Target, cytochrome c551 from Thermoactinomycetaceae: MLKSKKLFLIVAMSTVLLAACGSNQSAKTDQPGQAQEASLAPEEIYANNCSSCHGGNLEGRIGPNLEKIGGKMSKDQISKIIKDGKGSMPSQMQLSDQAREKLSNWLAEKK

Starting design, a 93-residue minibinder: DERRIRRAFIDEFRAFPRARGRPPPPERVFRRYFRYLLENDLVMAFGNYLQQLELNRRRGLPPQYPSAGMPPRKRRGFRRLLRDPEMRRLIGQ

In silico complex, binder last:
Amino acid sequence: MLKSKKLFLIVAMSTVLLAACGSNQSAKTDQPGQAQEASLAPEEIYANNCSSCHGGNLEGRIGPNLEKIGGKMSKDQISKIIKDGKGSMPSQMQLSDQAREKLSNWLAEKK
Amino acid sequence: DERRIRRAFIDEFRAFPRARGRPPPPERVFRRYFRYLLENDLVMAFGNYLQQLELNRRRGLPPQYPSAGMPPRKRRGFRRLLRDPEMRRLIGQ
């Protein structure tokens, strides 16, 4: 008969580590800082996540100009590109759904 | 427009060590890294990584970068670049 008493002690100790209560409030992903980004104005979300490639005023840098992007793409198309990436542009998985939707709406207004 | 993208990359990459009180690396080092990034289609991903690195540093968070959805060859090349000791010194890792 196996000495299984040691396994019981290990199982009992491991359950305490899962008691991270109250983590279900608004974060839908594992990325740190997502809740903080979701509370920001879309201009600030853009400045924090996009401006290094697209410029602080949407003028383009490494990435293309976005000043008239809302006349070229719908909000849903913009949101999908931000979520999944496209070509050389990486996906922006650090953004929660809420932050991405705010950013996408704001970009869709640029005509 | 490779020339515009190259200039934007050099300007950004020089700013990173200067903000940490270090001299910028020689032009040949910038040119070598830019060539590598361009050939492996990583220029935008690297720029995005640097922006997130600085943002997370100010927030007291660990570095984050998008790797989900990156093709395996591109992801391997990106990981190799970020583990390079010279690159790590240049970006303060």
């Amino acid at each position: 008969m196996l000495k299984s008493k040691k396994l019981f002690l290990i199982v009992a100790m491991s359950t305490v580590l899962l008691a991270a209560c109250g983590s279900n409030q608004s974060a839908k992903t594992d990325q740190p800082g997502q809740a903080q980004e979701a509370s920001l104005a879309p201009e600030e979300i853009y400045a924090n996540n996009c401006s290094s490639c697209h410029g602080g005023n949407l003028e383009g840098r490494i990435g293309p100009n976005l000043e008239k992007i809302g006349g070229k793409m719908s909000k849903d198309q913009i949101s999908k590109i931000i979520k999944d990436g496209k070509g050389s542009m990486p996906s922006q998985m650090q953004l929660s759904d809420q932050a991405r939707e705010k950013l996408s709406n704001w970009l869709a207004e640029k005509k | 427009d490779e020339r515009r993208i190259r200039r934007a990359f050099i300007d950004e990459f020089r700013a990173f060590p200067r903000a940490r009180g270090r001299p910028p690396p020689p032009e040949r080092v910038f040119r070598r890294y830019f060539r590598y990034l361009l050939e492996n289609d990583l220029v935008m991903a690297f720029g995005n990584y640097l922006q997130q690195l600085e943002l997370n540093r100010r927030r007291g968070l660990p570095p984050q970068y998008p790797s989900a959805g990156m093709p395996p060859r591109k992801r391997r090349g990106f990981r190799r670049l970020l583990r390079d000791p010279e690159m790590r010194r240049l970006i303060g890792q």

The site centered on the target's helical stretch from Ala47 to His54, flanked by its loops at Arg61 to Gly63 and Gly87 to Gln94, with Pro32, Gln36 and Glu37 at one edge. The binder laid helix 3 across this surface, while helix 1 met target Arg61. All structures and outcomes here are model predictions, and none was tested experimentally.

Variant 1 combined the binder mutations Gln52Ser, Arg59Lys and Leu61Phe and was far inferior to the start by the score. Gln52 had hydrogen-bonded to target Asn48 and Asn49, Arg59 had engaged target Gln36 and Glu37, and Leu61 had rested on target Pro32. The variant could not be placed reliably. The shorter serine and lysine may have fallen short of their polar partners, but no single mutation could be blamed.

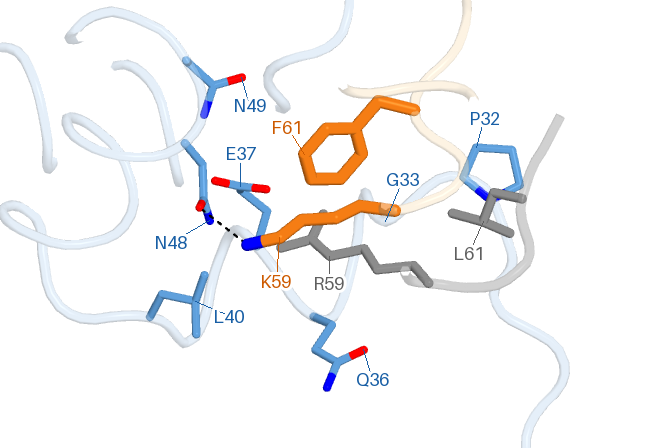
Arg59Lys and Leu61Phe near target Pro32, Gln36 and Glu37, with old side chains gray, new ones orange and target residues blue. Only one of the repeated predictions is pictured each time, with dashes for its possible hydrogen bonds; the discussion ignores those that don't recur across predictions.

Variant 2, with Gln51Ser, Leu55Tyr and Arg59Glu in helix 3, also scored as far inferior. Gln51 had hydrogen-bonded to the target helix's backbone and to its Ser51 and Ser52, and Leu55 had lain against target Asn48. No dependable pose emerged. Serine probably could not span that network, and glutamate would have brought a like charge toward target Glu37.

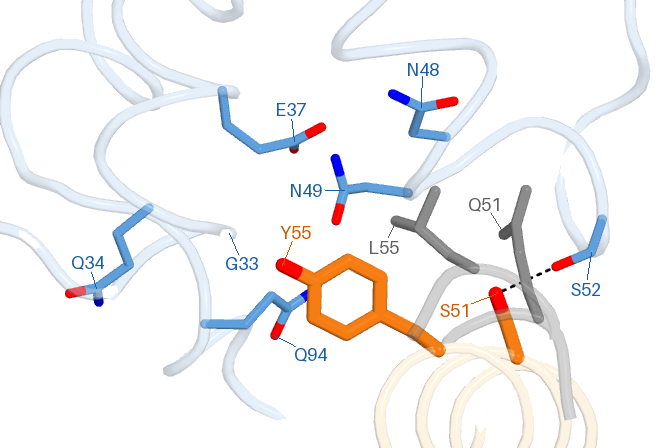
Gln51Ser and Leu55Tyr beside target Glu37, Asn48 and Ser52.

Variant 3 carried Gly47Thr alone and was far superior by the score. Glycine, in helix 3, had offered only a backbone hydrogen bond to target Ser52, whereas threonine nestled against target Ser52, Cys53 and Ile62. Binder Asn48 gained a hydrogen bond to the backbone of target Asn49, while binder Gln51 lost its bond to target Cys50. The small branched side chain apparently filled an empty space. This became the running best.

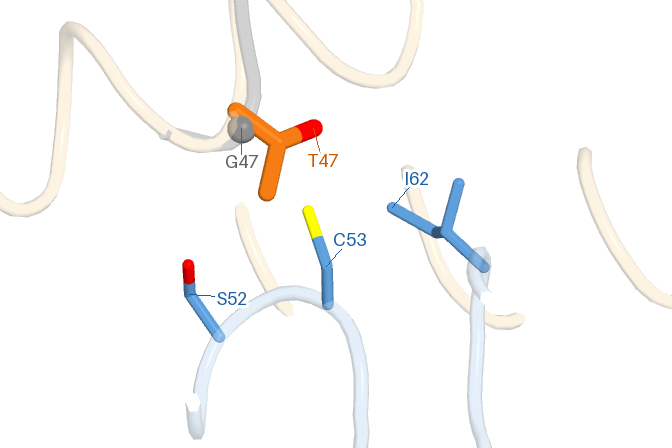
Gly47Thr with target Ser52, Cys53 and Ile62.

Variant 4 added Leu55Phe, Leu61Ile and Ala68Glu, and the score rated it far inferior to the running best. Phe55 still met target Asn48. In the binder's loop, Ile61 lay on target Gly33 instead of Pro32, and Glu68 kept the contact with target Met93. A charge beside methionine may have been costly, but these modest contact changes did not explain so large a drop.

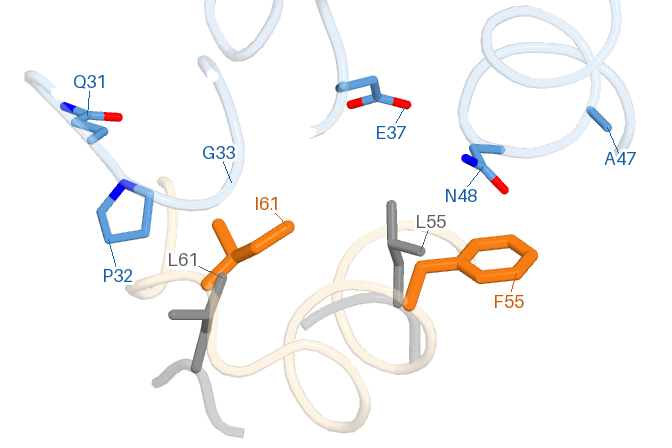
Leu61Ile and Leu55Phe near target Pro32, Gly33 and Asn48.

Arg4Phe, Asp41His and Asn48Pro made variant 5 far inferior by the score. The original residues had hydrogen-bonded to the target: Arg4 to the Arg61 backbone, Asp41 to Ser88, and Asn48 to Asn49 and Gln92. The new pose was too uncertain to read. Besides the loss of those polar groups, a proline within helix 3 probably distorted the main contact helix.

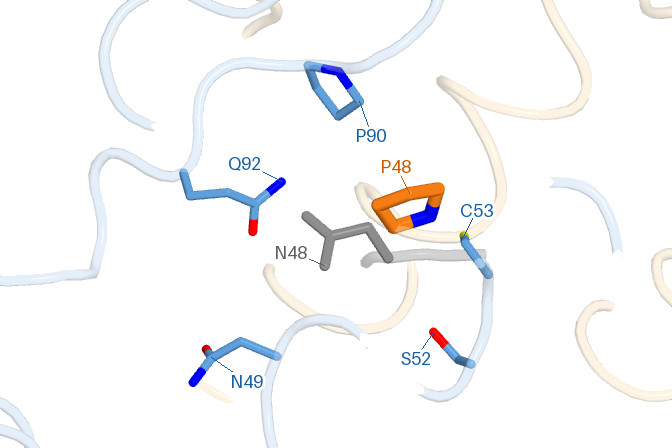
Asn48Pro facing target Asn49, Pro90 and Gln92.

Variant 6 brought Arg4Lys, Leu55Phe and Leu61Asp and proved far inferior. Lys4 did not keep the bond to target Arg61, and Asp61 gave up target Pro32 to merely graze target Gly33. Phe55 reached target Glu37 as well as Asn48, and binder Arg59 lost its salt bridge to that glutamate. The ring may have intruded on the charge pair, though its effect was not isolated.

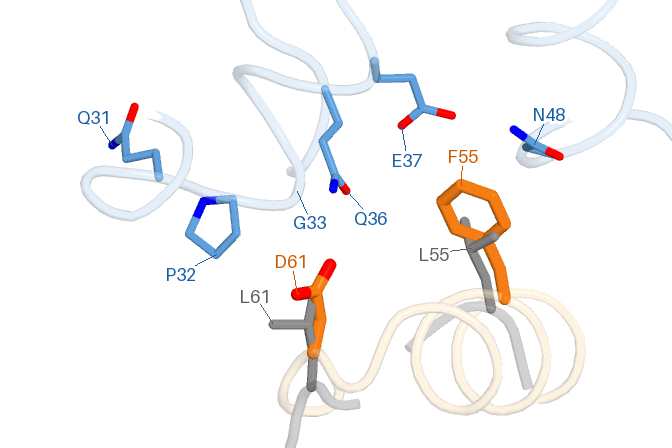
Leu55Phe and Leu61Asp near target Pro32, Gly33, Glu37 and Asn48.

Variant 7, the single mutation Asn48Leu, was inferior by the score. Leucine preserved the packing against target Pro90 but could not hydrogen-bond to target Asn49 or Gln92. Since the two side chains are similar in size, the amide's polarity seemed to be what mattered.

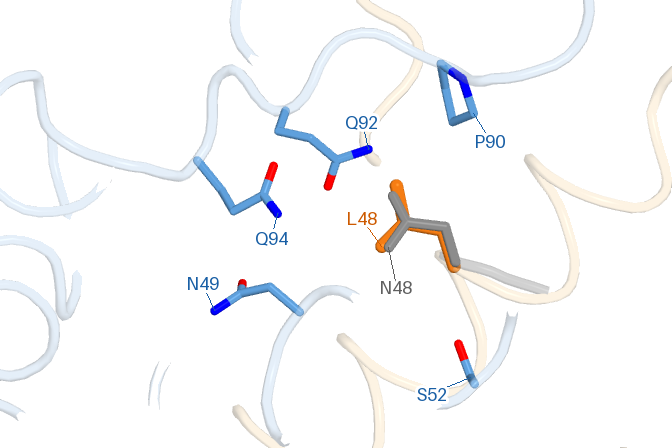
Asn48Leu among target Asn49, Pro90 and Gln92.

With Gln51Tyr, variant 8 scored as far inferior. Glutamine had bonded to the backbone of target Ala47 and Asn48 and to target Ser51 and Ser52, and with tyrosine no credible pose was found. A flexible amide can donate and accept hydrogen bonds in several directions, which a bulky phenol probably could not reproduce so close to the target helix.

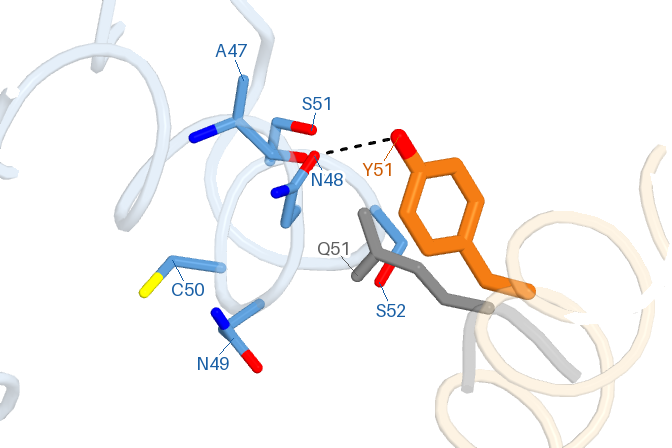
Gln51Tyr against target Ala47 through Ser52.

Variant 9 joined Phe9Asn, Leu55His and Ala68Trp and was far inferior to the running best. Phe9 had only brushed target Ile62, while Leu55 and Ala68 had touched target Asn48 and Met93, respectively. Without a trustworthy pose the cause stayed open. Tryptophan may have been too large, or Phe9 may have supported the binder's own fold.

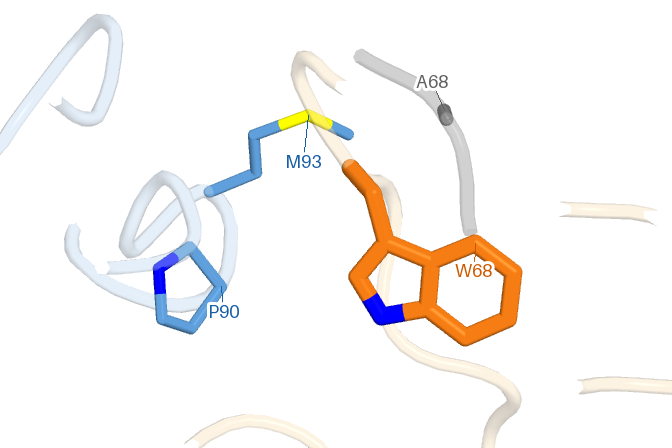
Ala68Trp near target Pro90 and Met93, with the variant laid onto the earlier design's pose.

Variant 10, Gly69Trp, came out about level by the score. The loop glycine had made no lasting contact. Tryptophan spread over target Met89, Pro90 and Ser91, but binder Ala68 left target Met93, so gain and loss may have canceled. The mutation was not kept.

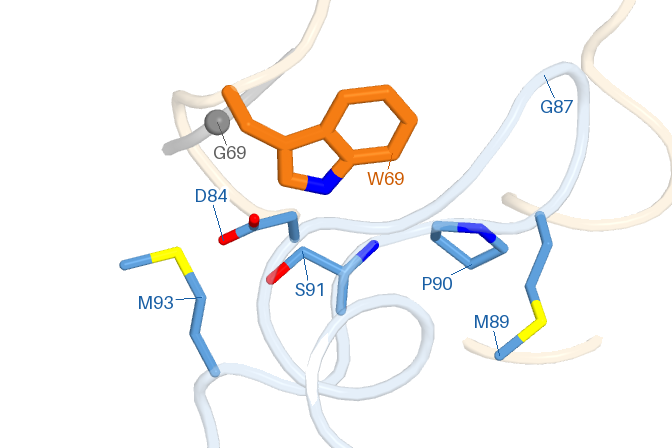
Gly69Trp beside target Met89, Pro90, Ser91 and Met93.

Variant 11 put Asp11Glu, Pro17Leu and Arg20Gln into helix 1 and was superior by the score. Asp11 had scarcely reached target Arg61, whereas glutamate, one methylene longer, formed a salt bridge with it. Binder Glu12 added packing on the same arginine and binder Lys74 bonded to the backbone of target Gly87, while binder Val43 left target Ile62. Positions 17 and 20 had no stable target contact before or after, though removing proline may have steadied the helix. The credit could not be divided, and all three mutations joined Gly47Thr in the running best.

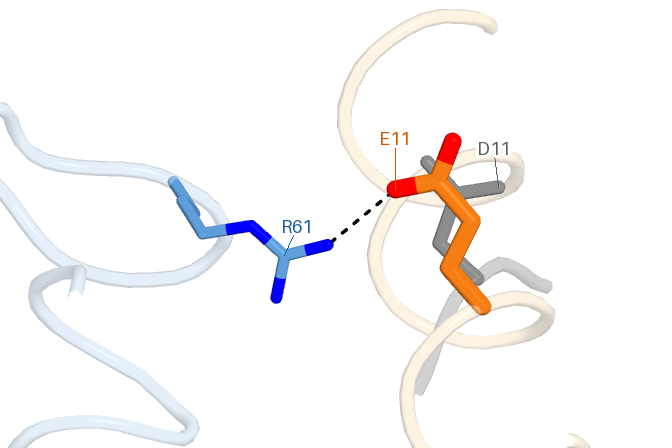
Asp11Glu with target Arg61.

Thr47His, variant 12, was far inferior to this new running best. Histidine touched target Cys53 and Ile62 but not Ser52, and the binder shifted. Its Glu12 moved from target Ser52 to Ile62, its Asp41 lost the bond to target Ser88, and its Ala45 came off target Pro90. The ring appeared too large for the space threonine had filled.

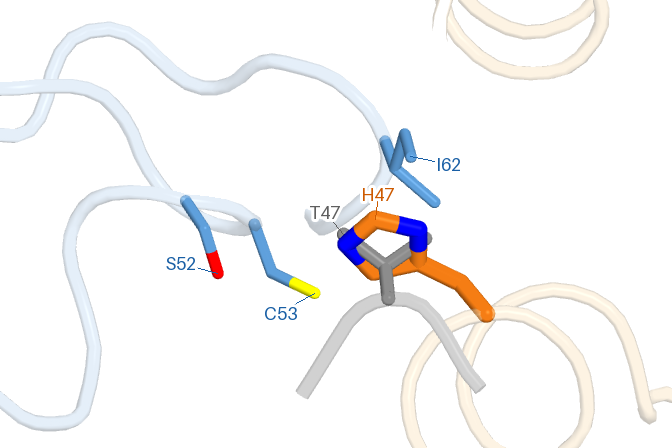
Thr47His with target Ser52, Cys53 and Ile62.

Variant 13, Lys74Arg in helix 4, was roughly equivalent by the score and was not retained. Both side chains hydrogen-bonded to the backbone of target Gly87, suggesting that either long, basic donor would serve.

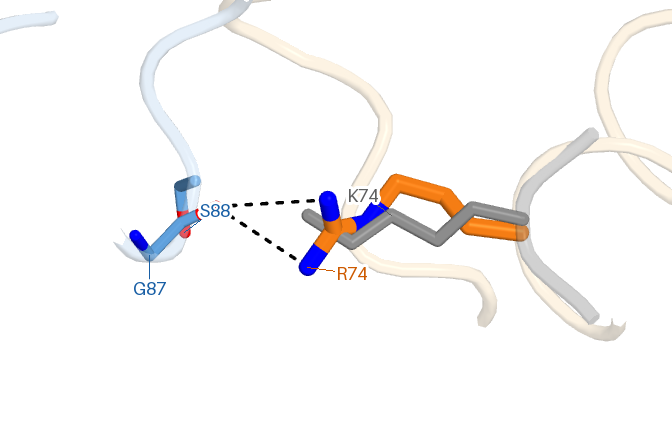
Lys74Arg near target Gly87 and Ser88.

The score judged variant 14, Leu55Pro, inferior. Proline lost the contact with target Asn48. Earlier in the same helix, binder Thr47 left target Ser52 and binder Asn48 lost its bonds to target Asn49 and Gln92. New packing on target Ile62, Gly33 and Gln31 evidently did not compensate. Such distant changes suggested a distorted helix 3.

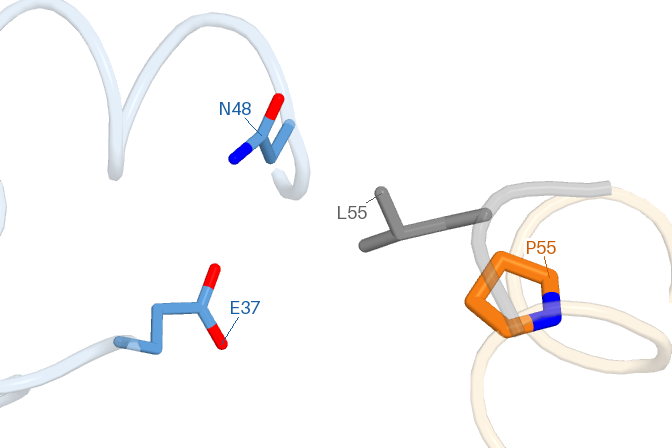
Leu55Pro beside target Glu37 and Asn48.

Variant 15, Ala45Tyr, scored about on a par with the running best, which stayed in place. Alanine in helix 3 had touched only target Pro90, and tyrosine extended onto target Ser88 and Met89. The contacts did not explain why the extra coverage brought no gain.

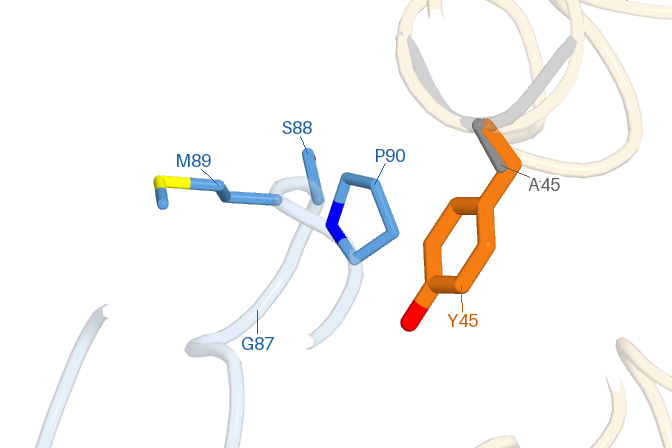
Ala45Tyr near target Ser88, Met89 and Pro90, with the old binder laid onto the new pose.

Variant 16 combined Ala8Tyr, Glu12Trp and Asn48Ser and was inferior by the score. Tyr8 stayed against target Arg61, but Trp12 lost the salt bridge to it and kept only target Ser52. Ser48 hardly reached target Pro90 and Gln92, and binder Lys74 lost its bond to target Gly87. Binder Phe9 and Val43 gained packing on target Ile62, which seemed a poor exchange for the polar contacts.

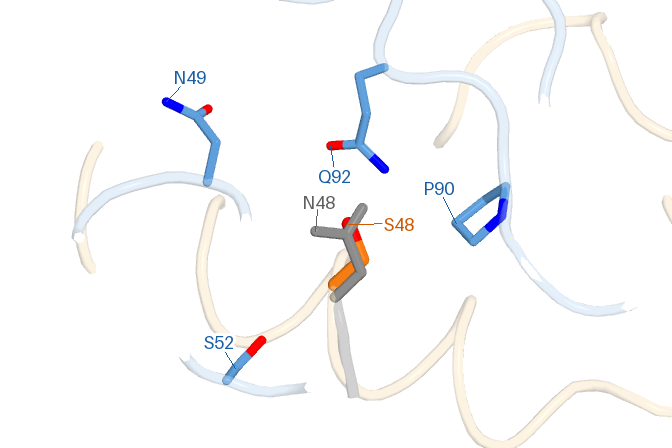
Asn48Ser among target Asn49, Pro90 and Gln92.

Variant 17, with Ala45Tyr, Thr47Ile and Gln64Asn, was comparable by the score and was not adopted. Tyr45 again covered target Ser88 to Pro90, and Ile47 kept threonine's partners, hinting that branched shape mattered more than the hydroxyl. Asn64 only skimmed target Gln31 and Pro32, where glutamine had packed on the proline. Binder Pro62 took up that contact, and binder Lys74 lost its bond to target Gly87.

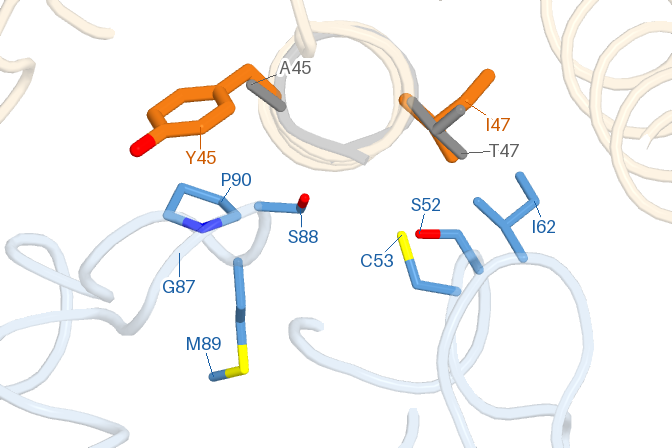
Thr47Ile and Ala45Tyr with target Ser52, Cys53, Ile62 and Ser88 through Pro90.

The overall best was variant 11, carrying Asp11Glu, Pro17Leu, Arg20Gln and Gly47Thr. It was far superior to the start by the score, and its interface was predicted with confidence.

Final design: DERRIRRAFIEEFRAFLRAQGRPPPPERVFRRYFRYLLENDLVMAFTNYLQQLELNRRRGLPPQYPSAGMPPRKRRGFRRLLRDPEMRRLIGQ

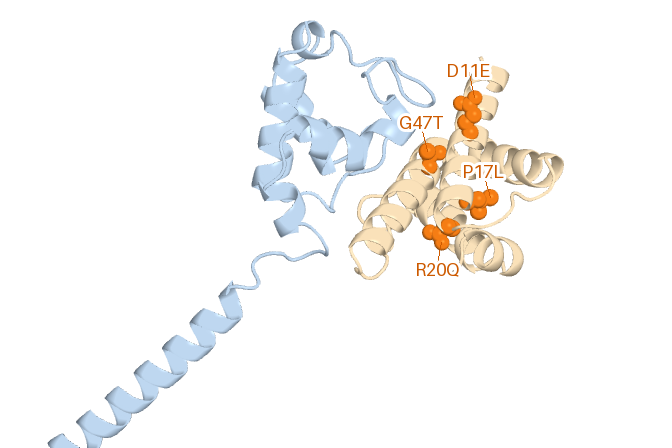
The whole final complex, with the target pale blue, the binder pale orange and side chains that differ from the start as orange spheres.

Against this target, the predictions favored an interface carried by binder helix 3. Position 47 did best with a compact branched side chain against target Ser52, Cys53 and Ile62. Amides were preferred at binder positions 48 and 51, the first bridging target Asn49 and Gln92 and the second bonding along the target helix. The best design also set glutamates at 11 and 12 against target Arg61, and either lysine or arginine at 74 reached target Gly87. It kept Leu55 on target Asn48, Arg59 on target Glu37 and Leu61 on target Pro32, although the last two were only ever changed alongside other mutations. The predictions disfavored rings at binder positions 47 and 51, proline in helix 3, and trading hydrogen bonds or salt bridges for nonpolar bulk. Extra aromatic packing around target Pro90 brought no predicted benefit.